Engineer: A phenylalanine at the end of a helix sits in the middle of this site, on a DNA-binding GntR family transcriptional regulator from Actinomycetes.

The target is: MTALQTTSTRDALVGEVRKLILSGELAPGASLTETMLASMFGVARPTIRSALQELVARNLARRASGRSLIVPVLTEADVRDLFFVRTPLELEAVRIIVESGASLSEPERLLAKMDALGPDVSWADRVELHTEFHIALIAAAGSPRLNRIYPAMQEEMQLCLAQLHNFYPGGDNLAAEHRRLLAAIGSGDVAVAQAEMSDHLAVALRHIAARRPA

The starting 74-residue minibinder is: MKKFKNKKAEKKLKKVMKMIKKKKEQTDDPSELLKFIRKARKEFRNEMDEDDDIDEEEKEELMEELDKFVRKLF

A model of the two together, with the target as the first chain:
């Protein structure tokens, strides 16, 4: 084992644990311990400790009363608060993108990947691609500070998606909705683009906040 | 590799190790390897749990031997 592969292994472990959290295999409130992760993956404890630190930094793990780590427990109120912050930031990013004529090639590339997803792709992998699309779109606004803070909001958003057992983003209209969004942004009309983004966010909030019975 | 009393279980352990080694040779992506290892480890544990002839101590020893093998891959 080399130092480079150890670093890469730590990042891969973070990604795999994140997928388990998003799929629900690691449930809200579940303990995230070195022993449990060792029993799941069989990798060395120093690698696991490093992965746990990264999960905390990305708000995918939380310290429970100064004790062991847990998968955070998120509520509908947390979703609404995330959208409260996201909405003004995303609408302003859209305005800048339209006014600057920024390239949408990266979000278009990710949209094509969304279109190509087969029915056997896990929900967690689908959510990951959806998240990459939104991060790429907002990045087109060219704001270094927004680029630093926005991905963290999307990480927490993904956790909310998993815990509310809302099957958003769904498979049937995912690409069509995002294609409509990109077309509106590409129209060159800020009001049209912002109206479509606002509607897109409102639809998403309604799907995510609509609880299913237990 | 440690020798075990249950030779059927030892054979299955060797098979799982071989499968993981083959997967490592097939991919340069650590995420793909970890995903494969987790699933292979889980399936192996389930097989051991379903075998009434293997006590908990030997099951844990089998899993530790698998984990020693996995740690050497990284």
């Amino acid at each position: 084992m080399t130092a480079l592969q150890t670093t890469s292994t730590r990042d891969a472990l973070v990604g795999e644990v994140r997928k388990l959290i998003l799929s629900g295999e690691l449930a809200p409130g579940a303990s995230l311990t070195e022993t449990m992760l060792a029993s799941m993956f069989g990798v060395a404890r120093p690698t696991i400790r490093s992965a746990l630190q990264e999960l905390v930094a990305r708000n995918l793990a939380r310290r429970a009363s100064g004790r062991s780590l847990i998968v955070p427990v998120l509520t509908e109120a947390d979703v609404r608060d995330l959208f409260f912050v996201r909405t003004p930031l995303e609408l302003e990013a859209v305005r800048i993108i339209v006014e600057s004529g920024a390239s949408l090639s990266e979000p278009e590339r990710l949209l094509a990947k969304m279109d190509a997803l087969g029915p056997d792709v896990s929900w967690a992998d689908r959510v990951e691609l959806h998240t990459e699309f939104h991060i790429a779109l907002i990045a087109a606004a060219g704001s270094p500070r927004l680029n630093r803070i926005y991905p963290a909001m999307q990480e927490e958003m993904q956790l909310c998606l998993a815990q509310l057992h809302n099957f958003y983003p769904g498979g049937d209209n995912l690409a069509a909705e995002h294609r409509r969004l990109l077309a509106a942004i590409g129209s060159g009309d800020v009001a049209v683009a912002q109206a479509e983004m606002s509607d897109h966010l409102a639809v998403a909030l309604r799907h995510i906040a609509a609880r299913r019975p237990a | 590799m440690k020798k075990f009393k249950n030779k059927k279980a030892e054979k299955k352990l060797k098979k799982v190790m071989k499968m993981i080694k083959k997967k490592k040779e097939q991919t340069d992506d650590p995420s793909e390897l970890l995903k494969f290892i987790r699933k292979a480890r889980k399936e192996f544990r389930n097989e051991m749990d379903e075998d009434d002839d293997i006590d908990e101590e030997e099951k844990e020893e089998l899993m530790e031997e698998l984990d020693k093998f996995v740690r050497k891959l990284f």

How do they meet?

Analyst: The binder's second helix gathers L34, R38 and R41 around that phenylalanine, target F41. Its third helix lies along the target's G42–A44 loop, and its terminal F74 touches target T9 and V43. All structures and effects here come from computation, with nothing measured experimentally. Each variant is compared with the best design so far, the reference.

Engineer: What do L34→P, K35→E, R71→H and F74→W do together?

Analyst: Predicted affinity falls sharply, and no reliable pose emerges. Proline may disrupt the helix where L34 meets target A12, L13 and F41, and E35 may repel target E16, but the effects can't be separated.

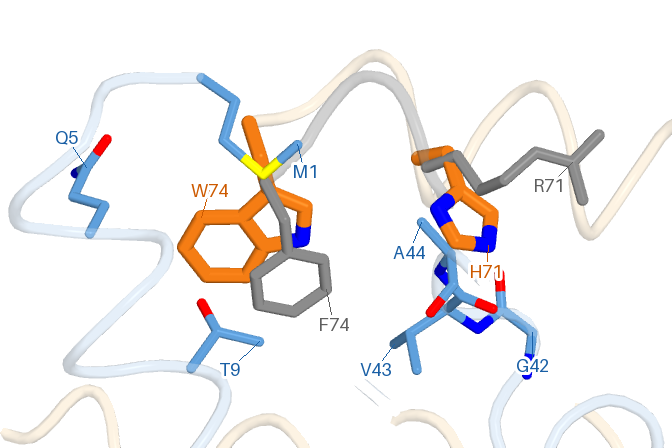
R71→H and F74→W on the earlier pose near target T9, V43 and A44, with old side chains gray, new ones orange and target residues blue. Throughout, dashed lines are the polar contacts of just the one model drawn; some don't hold up in repeat predictions, and the text doesn't count them.

Engineer: And S31→M, in the second helix?

Analyst: The modelled interaction gets weaker. Serine hydrogen-bonds to target E16, while the variant can't be placed with confidence. Methionine may be too bulky here.

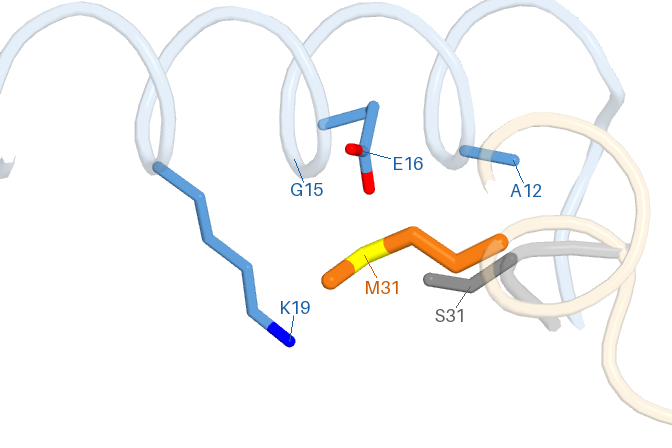
S31→M beside target A12, E16 and K19.

Engineer: How about L34→V, R38→P, R41→A and D67→E?

Analyst: Predicted affinity falls a long way, with no dependable pose. The mutations remove the arginines that bond to target E25 and the S39 backbone, and put proline in a helix. Any of these could contribute.

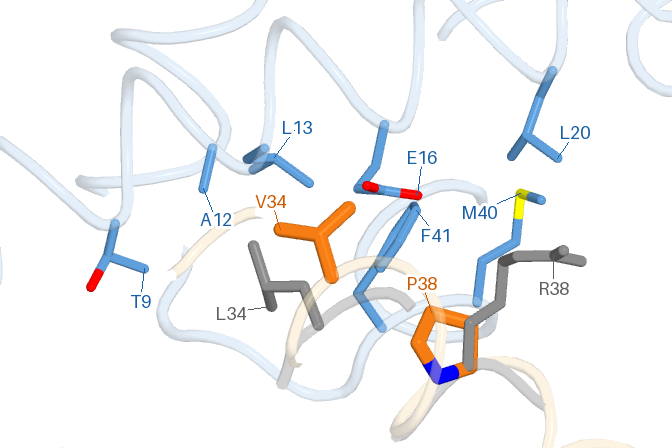
L34→V and R38→P on the earlier pose, near target L13, L20 and F41.

Engineer: What does F74→W do alone?

Analyst: It lowers predicted affinity. Phenylalanine rests against target T9 and V43, and the larger indole may fit poorly there, though its placement is uncertain.

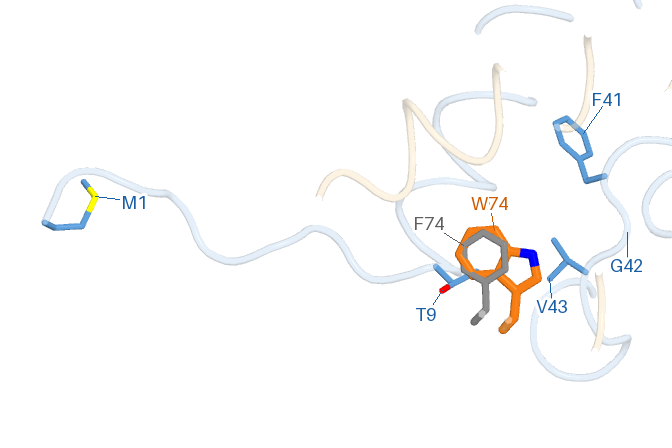
F74→W beside target T9 and V43.

Engineer: What about K35→R, in the second helix?

Analyst: Predicted affinity rises, making this the reference. Lysine only grazes target E16, whereas arginine lies against it and forms a salt bridge. Its broad guanidinium group suits a carboxylate, which apparently outweighs the nearby positive charge of target K19 and the loss of binder S31's hydrogen bond.

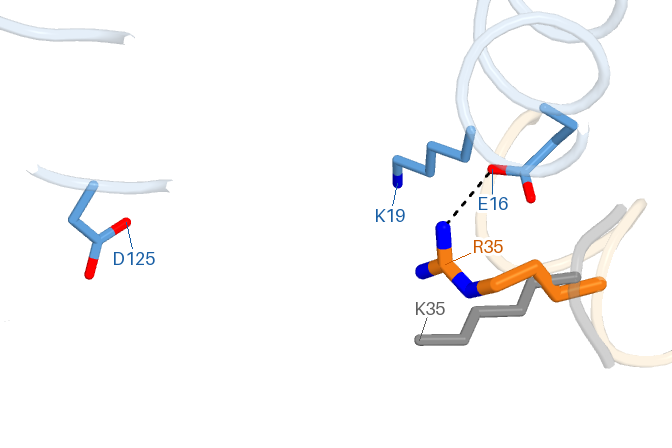
K35→R beside target E16 and K19.

Engineer: And L34→K, I37→M, V70→L and F74→M?

Analyst: The modelled interaction gets much weaker, and the pose is unresolved. Putting a charge in L34's hydrophobic seat is a plausible cause, though that mutation isn't isolated.

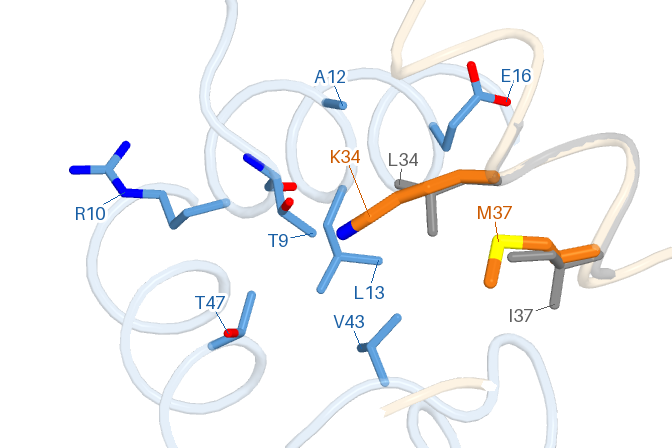
L34→K and I37→M on the earlier pose, near target A12, L13 and V43.

Engineer: What follows from R38→F, R41→W, R71→A and F74→Q?

Analyst: A large fall in predicted affinity. There is no trustworthy pose, but phenylalanine cannot keep R38's salt bridge to target E25, and glutamine gives up the ring lying on target T9 and V43.

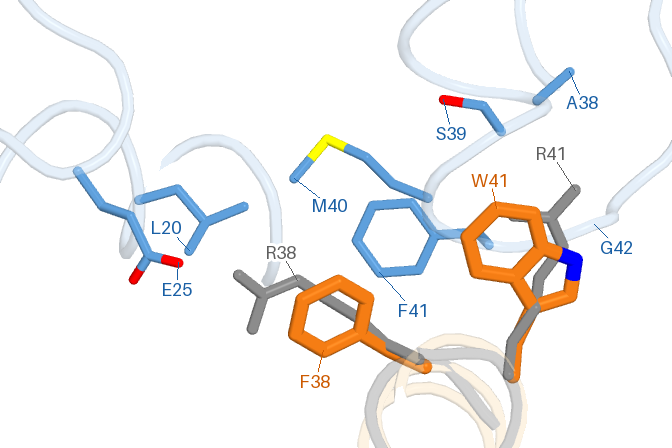
R38→F and R41→W on the earlier pose, near target E25, S39 and F41.

Engineer: How does S31→A fare?

Analyst: Predicted affinity is essentially unchanged, so the reference keeps serine. Both residues merely brush target A12 and E16, suggesting the hydroxyl adds little once R35 is present.

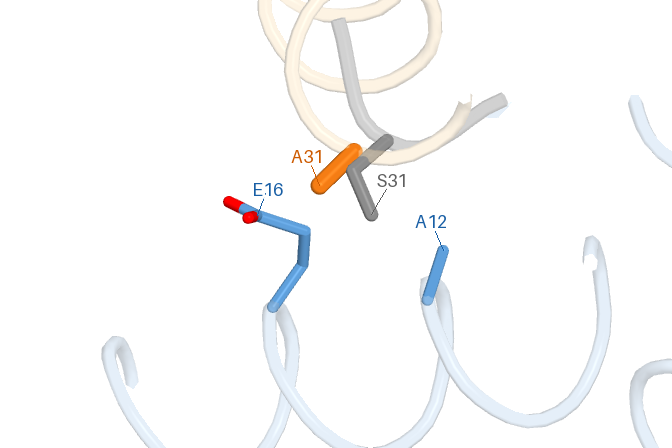
S31→A beside target A12 and E16.

Engineer: And R35→I, R38→Y, R71→K and F74→M?

Analyst: They weaken the modelled interaction greatly, leaving no clear pose. The arginines paired with target E16 and E25 both disappear, so lost charge pairing may be part of the reason.

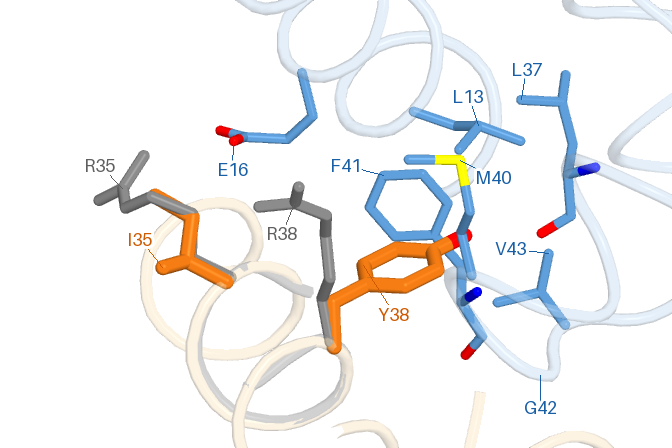
R38→Y and R35→I on the earlier pose, near target E16, M40 and F41.

Engineer: What happens with L34→M?

Analyst: Predicted affinity falls. Methionine keeps leucine's partners and also reaches target E16 and V43, but binder R71 and F74 both lose V43. Despite some new contacts nearby, the longer chain seems to unsettle the surrounding fit.

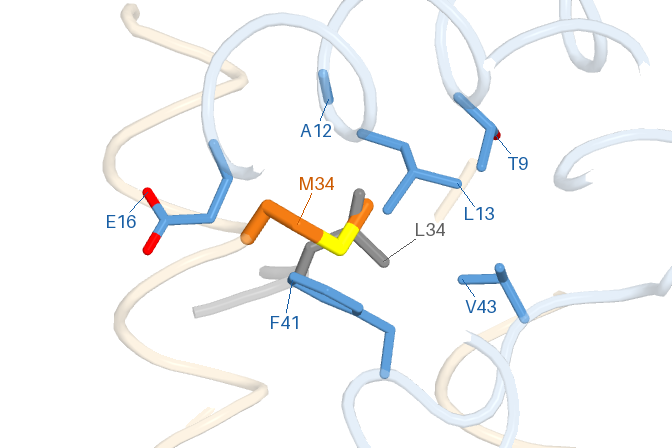
L34→M among target A12, L13, E16, F41 and V43.

Engineer: And F74→Y?

Analyst: The modelled interaction gets weaker. Either ring touches target T9 and V43, and binder L34 gains contact with target E16, so the contacts don't explain the decline.

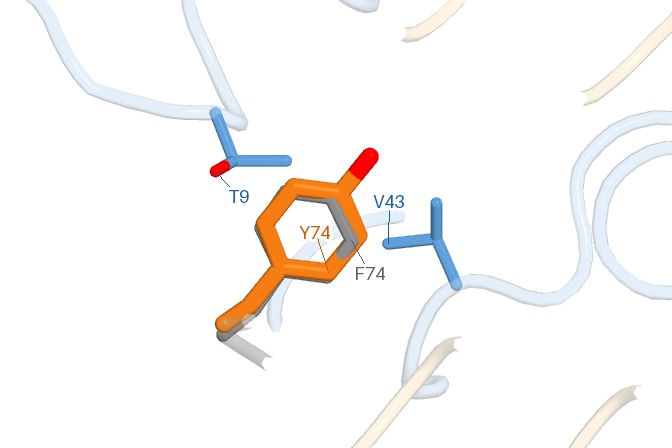
F74→Y beside target T9 and V43.

Engineer: What about V70→M, in the third helix?

Analyst: Predicted affinity falls. Valine sits on target G42, while methionine also reaches S39, and the binder shifts. Its second helix gains contacts, but R71 leaves target V43 and A44, and F74 leaves target T9. A compact side chain probably keeps this end seated.

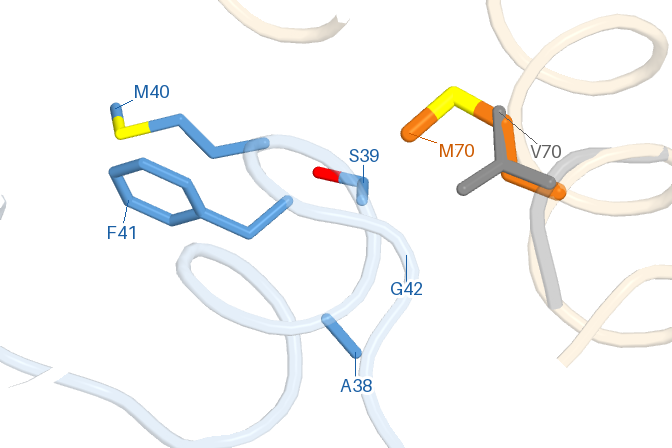
V70→M near target S39 and G42, with the old binder laid onto the new pose.

Engineer: How do R41→Y, E43→K, V70→I and R71→N fare?

Analyst: The modelled interaction weakens, with no convincing pose. Binder E43 has no steady partner to lose, but the other mutations alter residues on target S39 and the following loop. Which one matters is unclear.

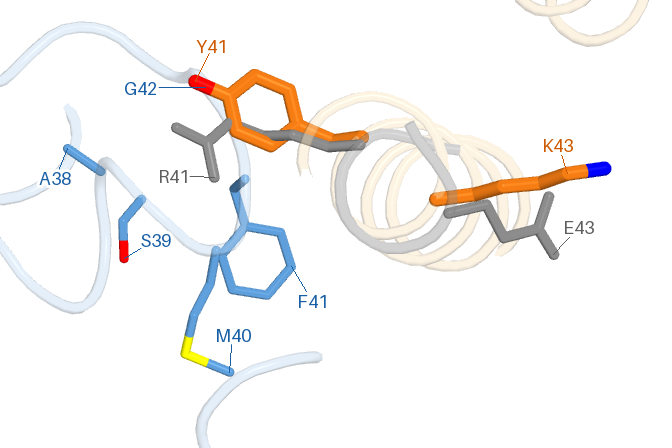
R41→Y and E43→K with target S39, M40 and F41.

Engineer: And R71→N by itself?

Analyst: Predicted affinity falls. Asparagine keeps contact with target V43 and A44 and adds a hydrogen bond to the A44 backbone. However, binder L34 loses target F41 and binder F74 loses target V43, which may cost more than the bond provides.

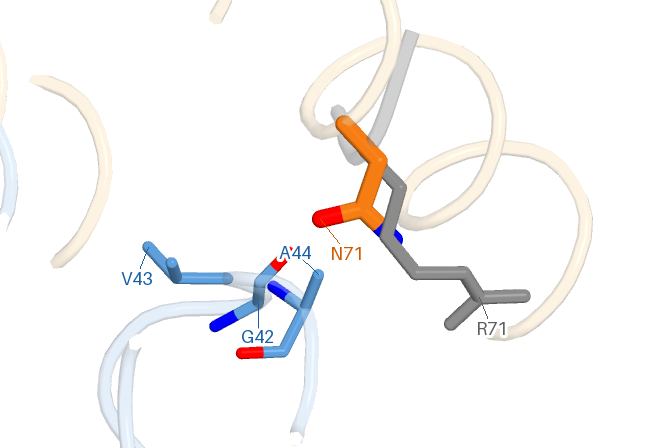
R71→N beside target G42, V43 and A44.

Engineer: What about R71→L?

Analyst: The modelled interaction gets far weaker, and the binder has no settled placement. Arginine lies along target V43 and A44 while offering a polar tip. Branched, wholly nonpolar leucine may suit that loop's backbone poorly.

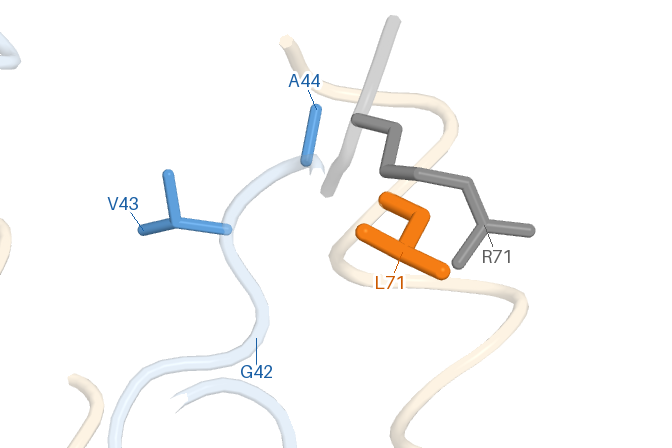
R71→L beside target G42, V43 and A44.

Engineer: And S31→G?

Analyst: Predicted affinity rises, and G31 joins R35 in the reference. Glycine, like serine, only skims target A12 and E16, so the contacts offer no explanation. With methionine unfavorable earlier and alanine neutral, having no side chain may ease the helix's approach.

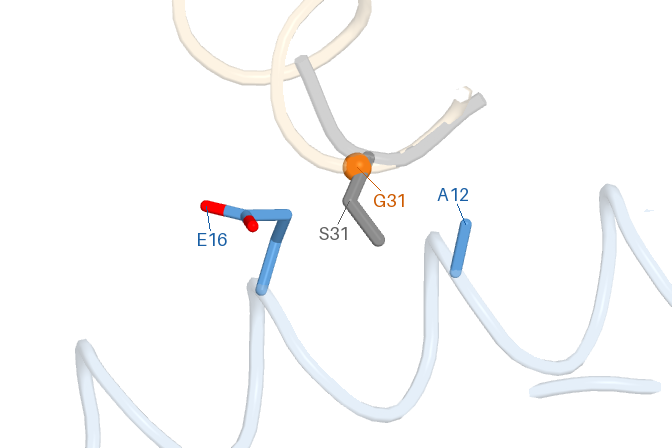
S31→G beside target A12 and E16.

Engineer: What do P30→I, D55→S, D67→S and R71→N do?

Analyst: The modelled interaction gets much stronger, and all four enter the reference. Proline hardly reaches target A12, whereas isoleucine presses against S8 and A12, extending the second helix's nonpolar contact. Binder position 55, in a loop, has no steady contact either way, and S67 rests on target G42 as aspartate does. N71 adds its hydrogen bond to the target's A44 backbone, while binder R41 trades packing on target S39 for F41. No single mutation can take the credit, and since R71→N alone is unfavorable on an earlier reference, it may depend on its companions or simply be carried by them.

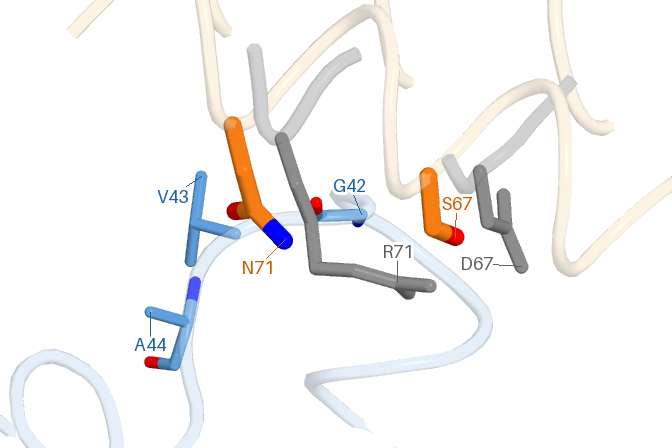
R71→N and D67→S beside target G42, V43 and A44.

Engineer: Which design is best overall?

Analyst: The one carrying P30→I, S31→G, K35→R, D55→S, D67→S and R71→N. Its predicted affinity is far above the start's, and its interface is modelled with confidence.

Its sequence is: MKKFKNKKAEKKLKKVMKMIKKKKEQTDDIGELLRFIRKARKEFRNEMDEDDDISEEEKEELMEELSKFVNKLF

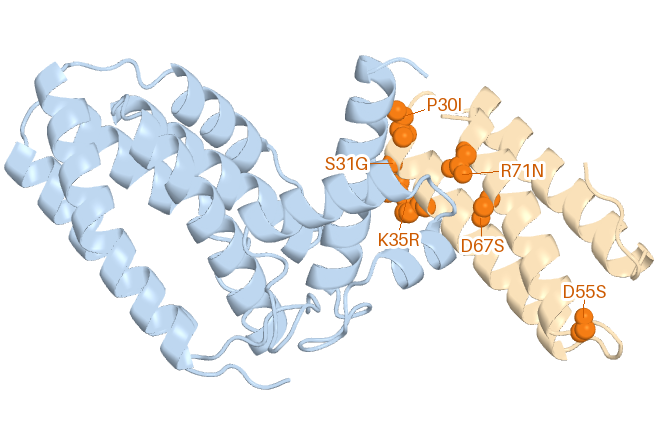
The final complex, with the target pale blue, the binder pale orange and side chains that differ from the start as orange spheres.

Engineer: So what does this target want from a binder?

Analyst: The predictions favor a hydrophobic center flanked by arginines. Binder L34 covers target A12, L13 and F41, while R35 and R38 pair with target E16 and E25, and R41 bonds to the target's S39 backbone. Of those arginines, only R35 is supported by a single mutation. Glycine is preferred at binder position 31, compact valine at 70 against target G42, and phenylalanine at 74 against target T9 and V43. Binder I30, S55, S67 and N71 are favored as a group.

The predictions disfavor methionine at 31, 34 or 70, larger rings at 74 and leucine at 71. Less directly, they argue against prolines within the second helix, a charge at 34 and removing the salt bridges. An added contact can accompany a weaker modelled interaction, so each gain needs weighing against the packing lost elsewhere.